Nanobody substitutions at a helical site on a bacterial DUF86 domain-containing protein

Target, the DUF86 domain-containing protein: MIIPLNKEVILSRIREIEKGKEKLLRFKDYSLEEFKSGENFAIAEHYLRRALEAVFDIGNHILSRIPGIRVSTYKDIALKLGEYGIIPGKFAKEVLVKMAGYRNRLVHFYAEVSIEELYYIIQNNLNDFDEYLKYIKDLLENPEKFGLTLE

Starting nanobody: QVQLQESGGGLVQAGGSLRLSCAVSGSFWGAITIGWYRQAPGKQREFVASIDIDGGTDYRDSVKGRFTISRDNAKNTVYLQMNSLKPEDTAVYYCNAHEVVDYWTGDEYDYWGQGTQVTVSS

The site is almost entirely helical. It combines hydrophobic target residues (L48, L52, M99, I121, F129) with tyrosines (Y102, Y120) and charged or polar residues (K75, K98, E116, E117, N124, N125, D128). The starting nanobody meets it with all three CDR loops and part of the framework.

Nothing here has been tested in an assay: the structures and all effects on binding are model predictions. Numbering is sequential along each chain and follows no antibody scheme. Each variant is built on and compared with the reference, the best design up to that point.

The first variant combines F28I in CDR1 with D54N in CDR2. F28 rests against target Y120 and hydrogen bonds through its backbone to target N125, while D54 grazes target E116. The variant ranks higher and becomes the reference. I28 keeps the old contacts and N54 hydrogen bonds to target S114, though binder N76 loses its bond to target N124. Removing a negative charge beside E116 may help, but neither substitution is tested alone.

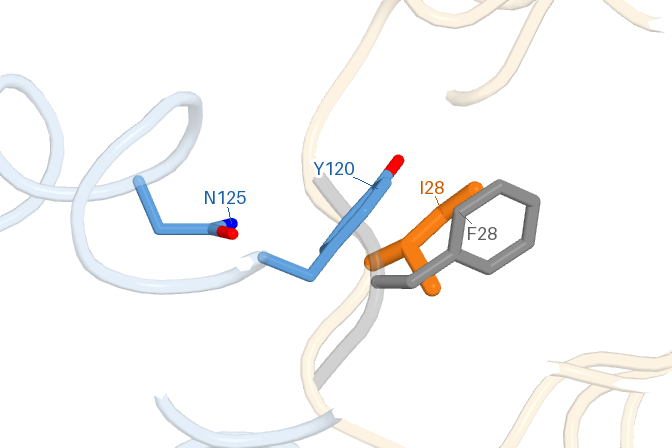
F28I beside target Y120 and N125, with the old side chain in gray, the new one in orange and target residues in blue. Only one of the repeated predictions is pictured each time, with dashes for its possible hydrogen bonds; the description keeps to bonds found in a majority of the models.

D102Q replaces a CDR3 aspartate that lies against target G101. It ranks far lower, and no reliable pose is predicted. Either the extra length or the lost charge could be responsible.

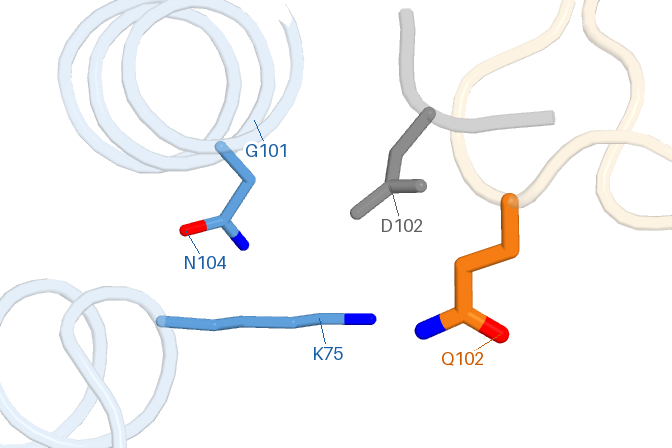
D102Q laid onto the reference pose, with target K75, G101 and N104.

D107Y changes another CDR3 aspartate, this one in a salt bridge with target K75. The result is a far lower rank, with no dependable placement of the binder. Tyrosine is bulky and cannot form the ion pair, which may account for the drop.

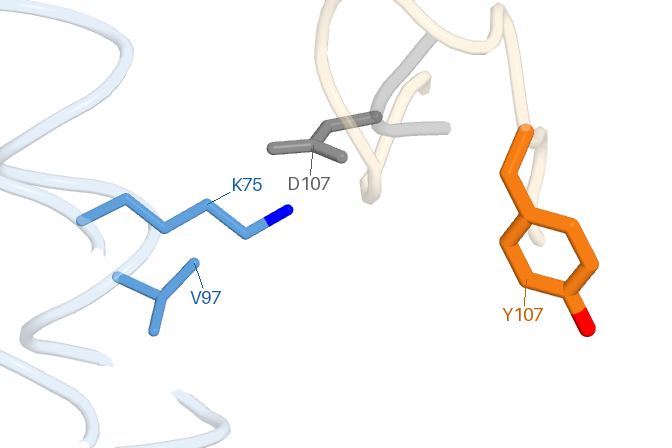
D107Y laid onto the reference pose, with target K75 and V97.

D102E lengthens the aspartate next to target G101 by one methylene. This variant ranks far lower, and its pose is uncertain. Since the charge is preserved, length is the likelier problem shared with glutamine: there may be little room against the target helix.

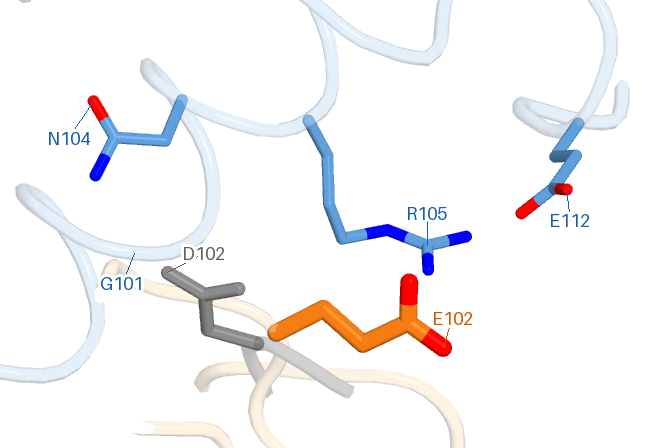
D102E laid onto the reference pose, with target G101, N104, R105 and E112.

A31L enlarges a CDR1 alanine that only brushes target R105 and E117. It ranks lower. Leucine packs against those residues, but binder Q1 loses its packing with target K90, and binder V101 with target G101. The added bulk may gain local contact by shifting the binder elsewhere.

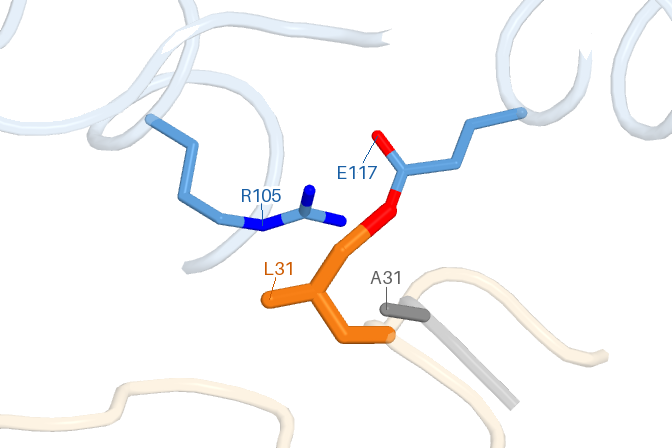
A31L with target R105 and E117.

S27A, D102V, D107E and Y109V come together. In CDR1, S27 hydrogen bonds to target D128 and has a backbone hydrogen bond with target K98. In CDR3, D102 touches target G101, D107 pairs with target K75, and Y109 leans on target K98. The combination ranks far lower and yields no trustworthy pose. Several polar contacts are at risk at once, so no single substitution can be blamed.

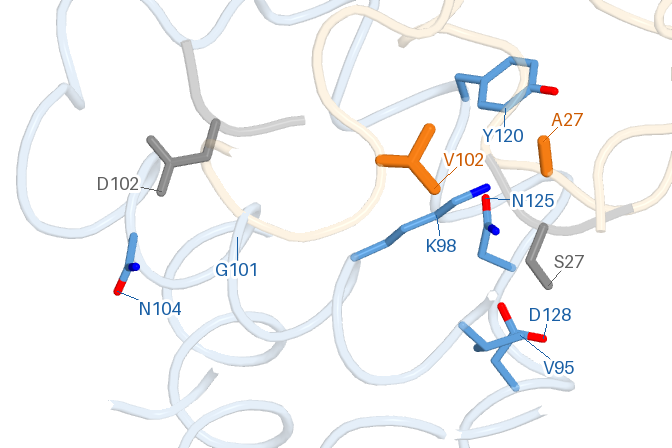
S27A and D102V laid onto the reference pose, with target residues including K98, G101 and D128.

W29M replaces the CDR1 tryptophan that sits among target L48, L52, K98, M99, Y102, I121, N125 and F129 and hydrogen bonds to target D128. Methionine ranks far lower, and the complex cannot be modelled with confidence. Hydrophobicity alone seems insufficient here, as methionine has neither the broad ring nor the NH donor of an indole.

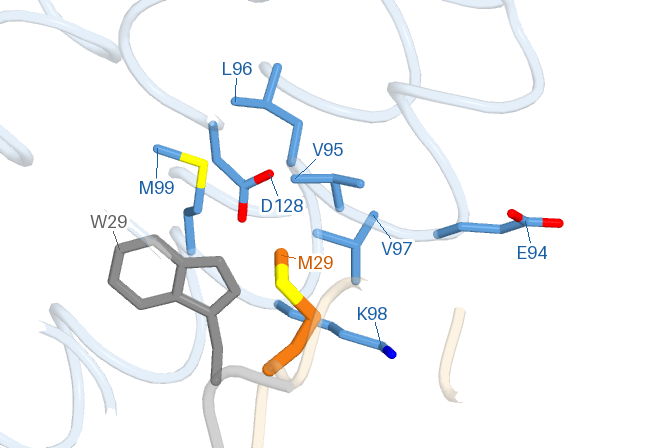
W29M laid onto the reference pose, with target residues including K98, M99 and D128.

V101I adds a carbon to a CDR3 valine in contact with target K98 and G101. The rank is essentially unchanged, and the reference keeps valine. Isoleucine touches the same residues, and binder A31 now packs against target E117. The extra carbon appears to be tolerated without adding much.

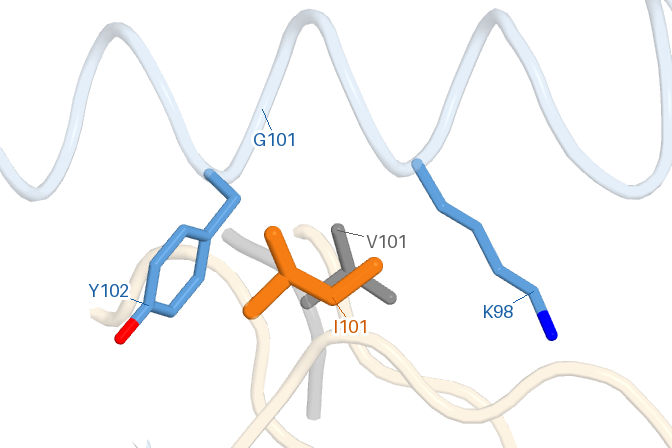
V101I with target K98, G101 and Y102.

I28M alters the residue that packs against target Y120 and bonds through its backbone to target N125. It ranks higher and is carried forward. M28 keeps the backbone bond but gives up the packing. Binder I32 now meets target Y120 and binder N76 meets target N124, while binder V101 leaves target G101. A flexible, unbranched side chain may let its neighbours settle closer to the target.

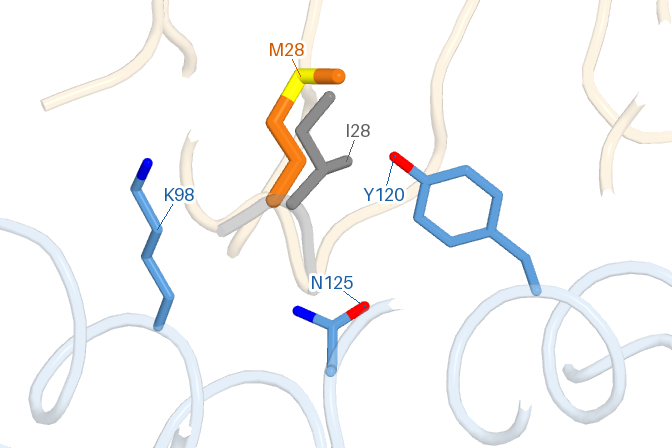
I28M with target K98, Y120 and N125.

S27L replaces the serine that now lies against target V95 as well as bonding to target K98 and D128. The variant ranks far lower. Leucine loses these contacts and merely skims target N124 and N125, while binder N76 trades its packing with target Y120 and N124 for a hydrogen bond to N124. The position probably needs a small side chain with a hydroxyl for the target carboxylate.

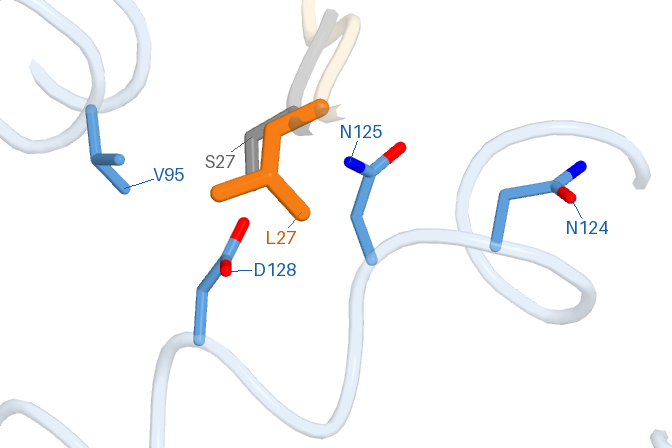
S27L with target V95, N124, N125 and D128.

W104D exchanges a CDR3 tryptophan resting on target F109 for an aspartate. It ranks higher and joins the reference. D104 makes only glancing contact with target H108, and binder N73 gains packing against target Y120. The local contacts do not explain why giving up the aromatic pair helps.

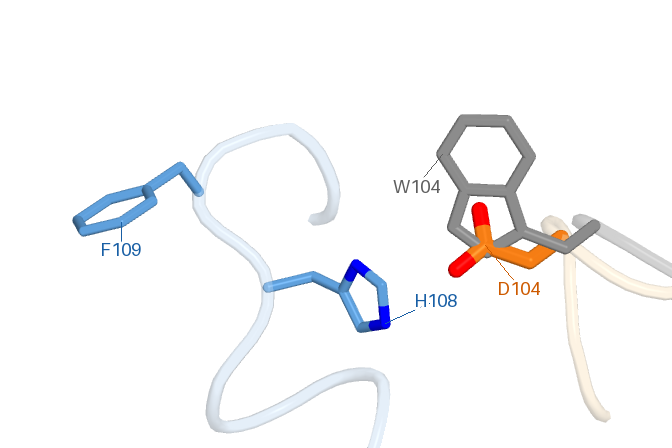
W104D with target H108 and F109.

Y111E puts glutamate in place of a CDR3 tyrosine that hydrogen bonds to target K98. This ranks lower. E111 finds no stable partner despite its complementary charge, perhaps because it is too short to reach the lysine. Binder D104 gains contact with target F109, but binder Q1 loses a hydrogen bond to target K90 and binder N73 leaves target Y120.

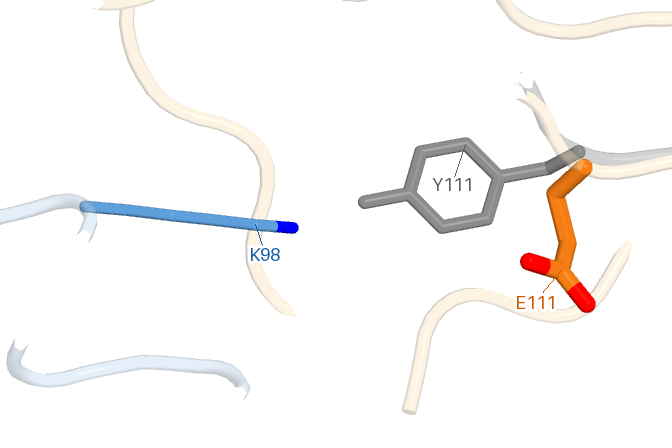
Y111E with target K98.

S27Q places a longer polar side chain where serine contacts target V95, K98 and D128. It ranks far lower. Glutamine touches D128 without hydrogen bonding, binder Q1 loses its bonds to target K90 and E94, and binder N73 leaves target Y120. Taken with S27L, this suggests that polarity cannot make up for excess size.

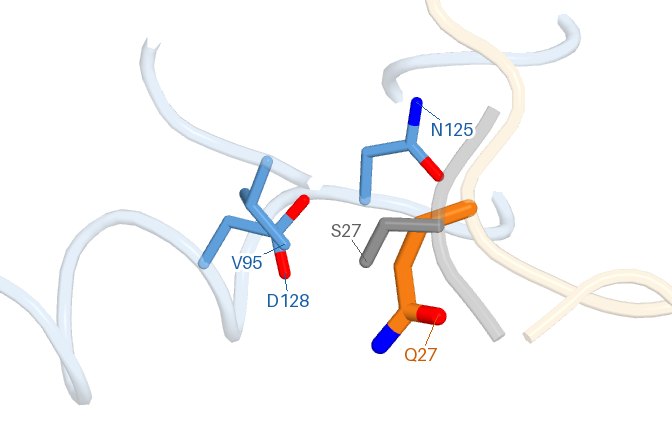
S27Q with target V95, N125 and D128.

W29N, I53N, V101S and Y109M are made at once. W29 fills the hydrophobic pocket beside target D128, I53 in CDR2 lies across target E116, E117 and Y120, and binder V101 and Y109 touch target K98. The set ranks far lower, with no reliable pose. Given W29M, losing the tryptophan could be enough, although the other substitutions may contribute.

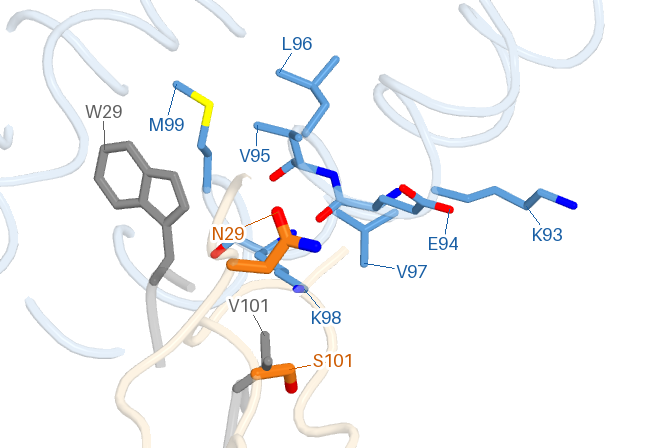
W29N and V101S laid onto the reference pose, with target residues K93 through M99.

H98K changes a binder CDR3 histidine that has no lasting contact with the target. The variant ranks higher and becomes the reference. The new lysine has no lasting contact either, but the salt bridge to target K75 passes from binder D107 to binder D102, and binder Y103 comes to rest on target G101. The effect is probably indirect, through the shape of CDR3.

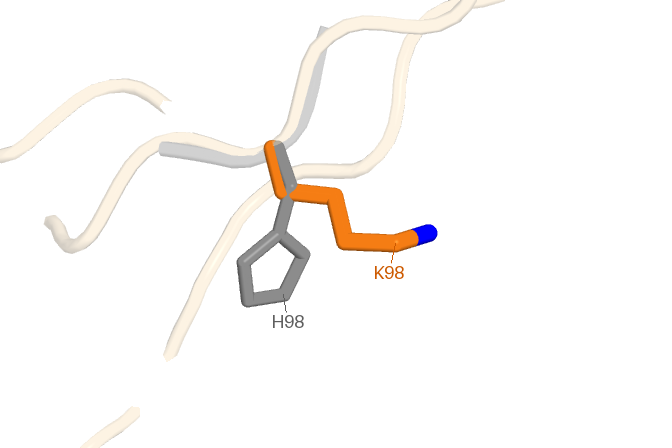
H98K in the binder, with no target residue close enough to be drawn.

A31L and I34T in CDR1 are combined with G55V and D58E in CDR2. None of the old residues contacts the target consistently. Together they rank higher, and all four are kept. L31 packs against target Y120 and V55 grazes target E116, while T34 and E58 make no steady contact. Binder N73 moves from target Y120 to Y119, binder I32 leaves Y120, and binder A74 leaves target Q123. A31L alone ranks lower on an earlier reference, where leucine meets different partners, so its value may depend on context, or the gain may come from the other substitutions.

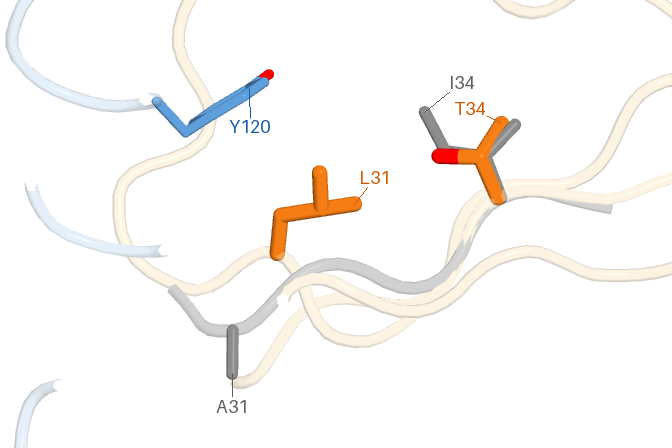
A31L and I34T with target Y120, the old binder laid onto the new pose.

N54S shortens the CDR2 asparagine that hydrogen bonds to target S114. It ranks about level with the reference, which keeps asparagine. Serine only brushes target S114 and E116, and binder Y103 gains contact with target Y102. The S114 bond appears either dispensable or offset by that gain.

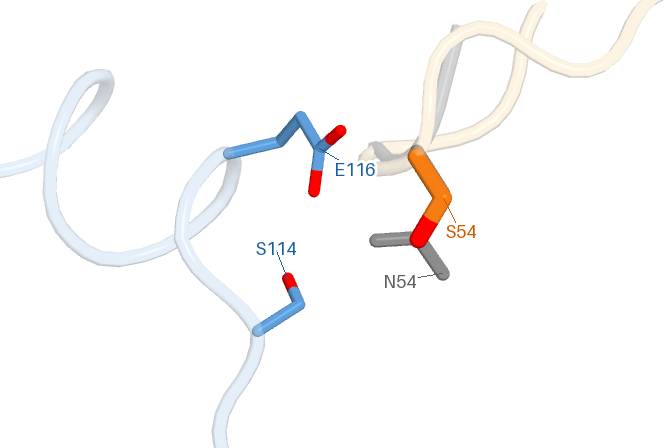
N54S with target S114 and E116.

Y111Q replaces the tyrosine bonded to target K98 with a neutral amide. It ranks far lower. Q111 holds no steady contact, and target K98 also loses its backbone hydrogen bond with binder S27 and its packing with binder E99. Binder N73 loses a backbone bond to target N124, while binder N76 gains a bond to N124 and binder M28 packs against target Y120 and N124. As glutamate also ranks lower, tyrosine's reach and rigid ring probably help organize the contacts around the target lysine.

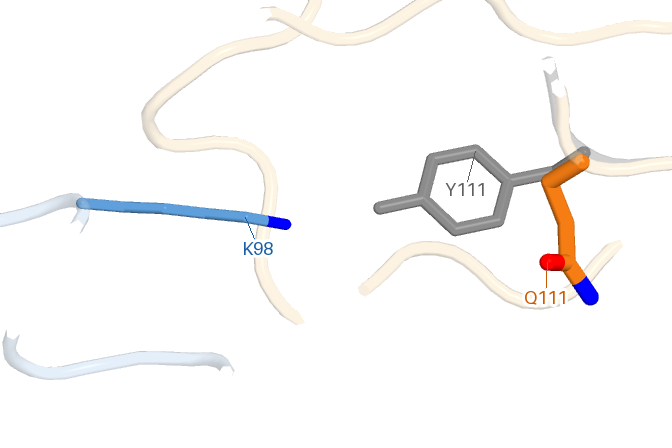
Y111Q with target K98.

The best design overall carries F28M, A31L, I34T, D54N, G55V, D58E, H98K and W104D. It ranks far higher than the starting nanobody, and its interface is predicted with confidence.

Final nanobody: QVQLQESGGGLVQAGGSLRLSCAVSGSMWGLITTGWYRQAPGKQREFVASIDINVGTEYRDSVKGRFTISRDNAKNTVYLQMNSLKPEDTAVYYCNAKEVVDYDTGDEYDYWGQGTQVTVSS

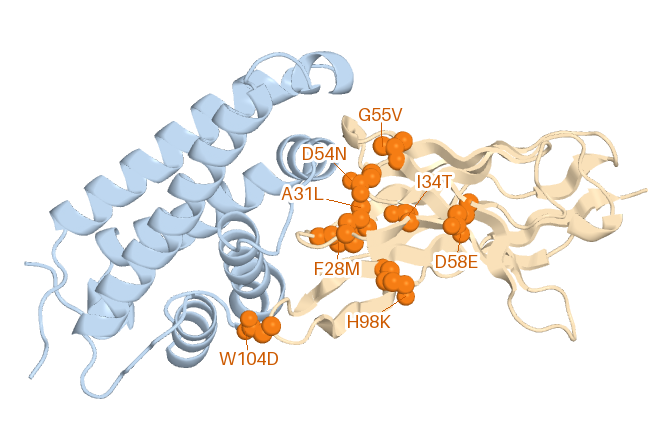
The whole final complex, with the target in pale blue, the binder in pale orange and side chains that differ from the start as orange spheres.

The predictions favor a binder anchored by CDR1. Tryptophan at position 29 fills the hydrophobic pocket and hydrogen bonds to target D128, and a small serine at 27 bonds to the same aspartate. Between them, the backbone of position 28 holds target N125, with methionine preferred to isoleucine. Binder L31 and I53, with framework N73 and N76, cover the helix around target Y120, and binder Q1 reaches target K90 and E94.

In CDR3, the predictions favor tyrosine at 111, which engages target K98 alongside the salt bridge from binder E99, and a short aspartate at 102, which pairs with target K75 in the final model. Binder K98 and D104 are favored despite little direct contact, and positions 54 and 101 tolerate the conservative substitutions tried. Predicted binding suffers when W29 or Y111 is replaced, when S27 is enlarged, when D102 is lengthened, or when tyrosine displaces D107 while it holds the bridge to target K75, so these are the changes to avoid.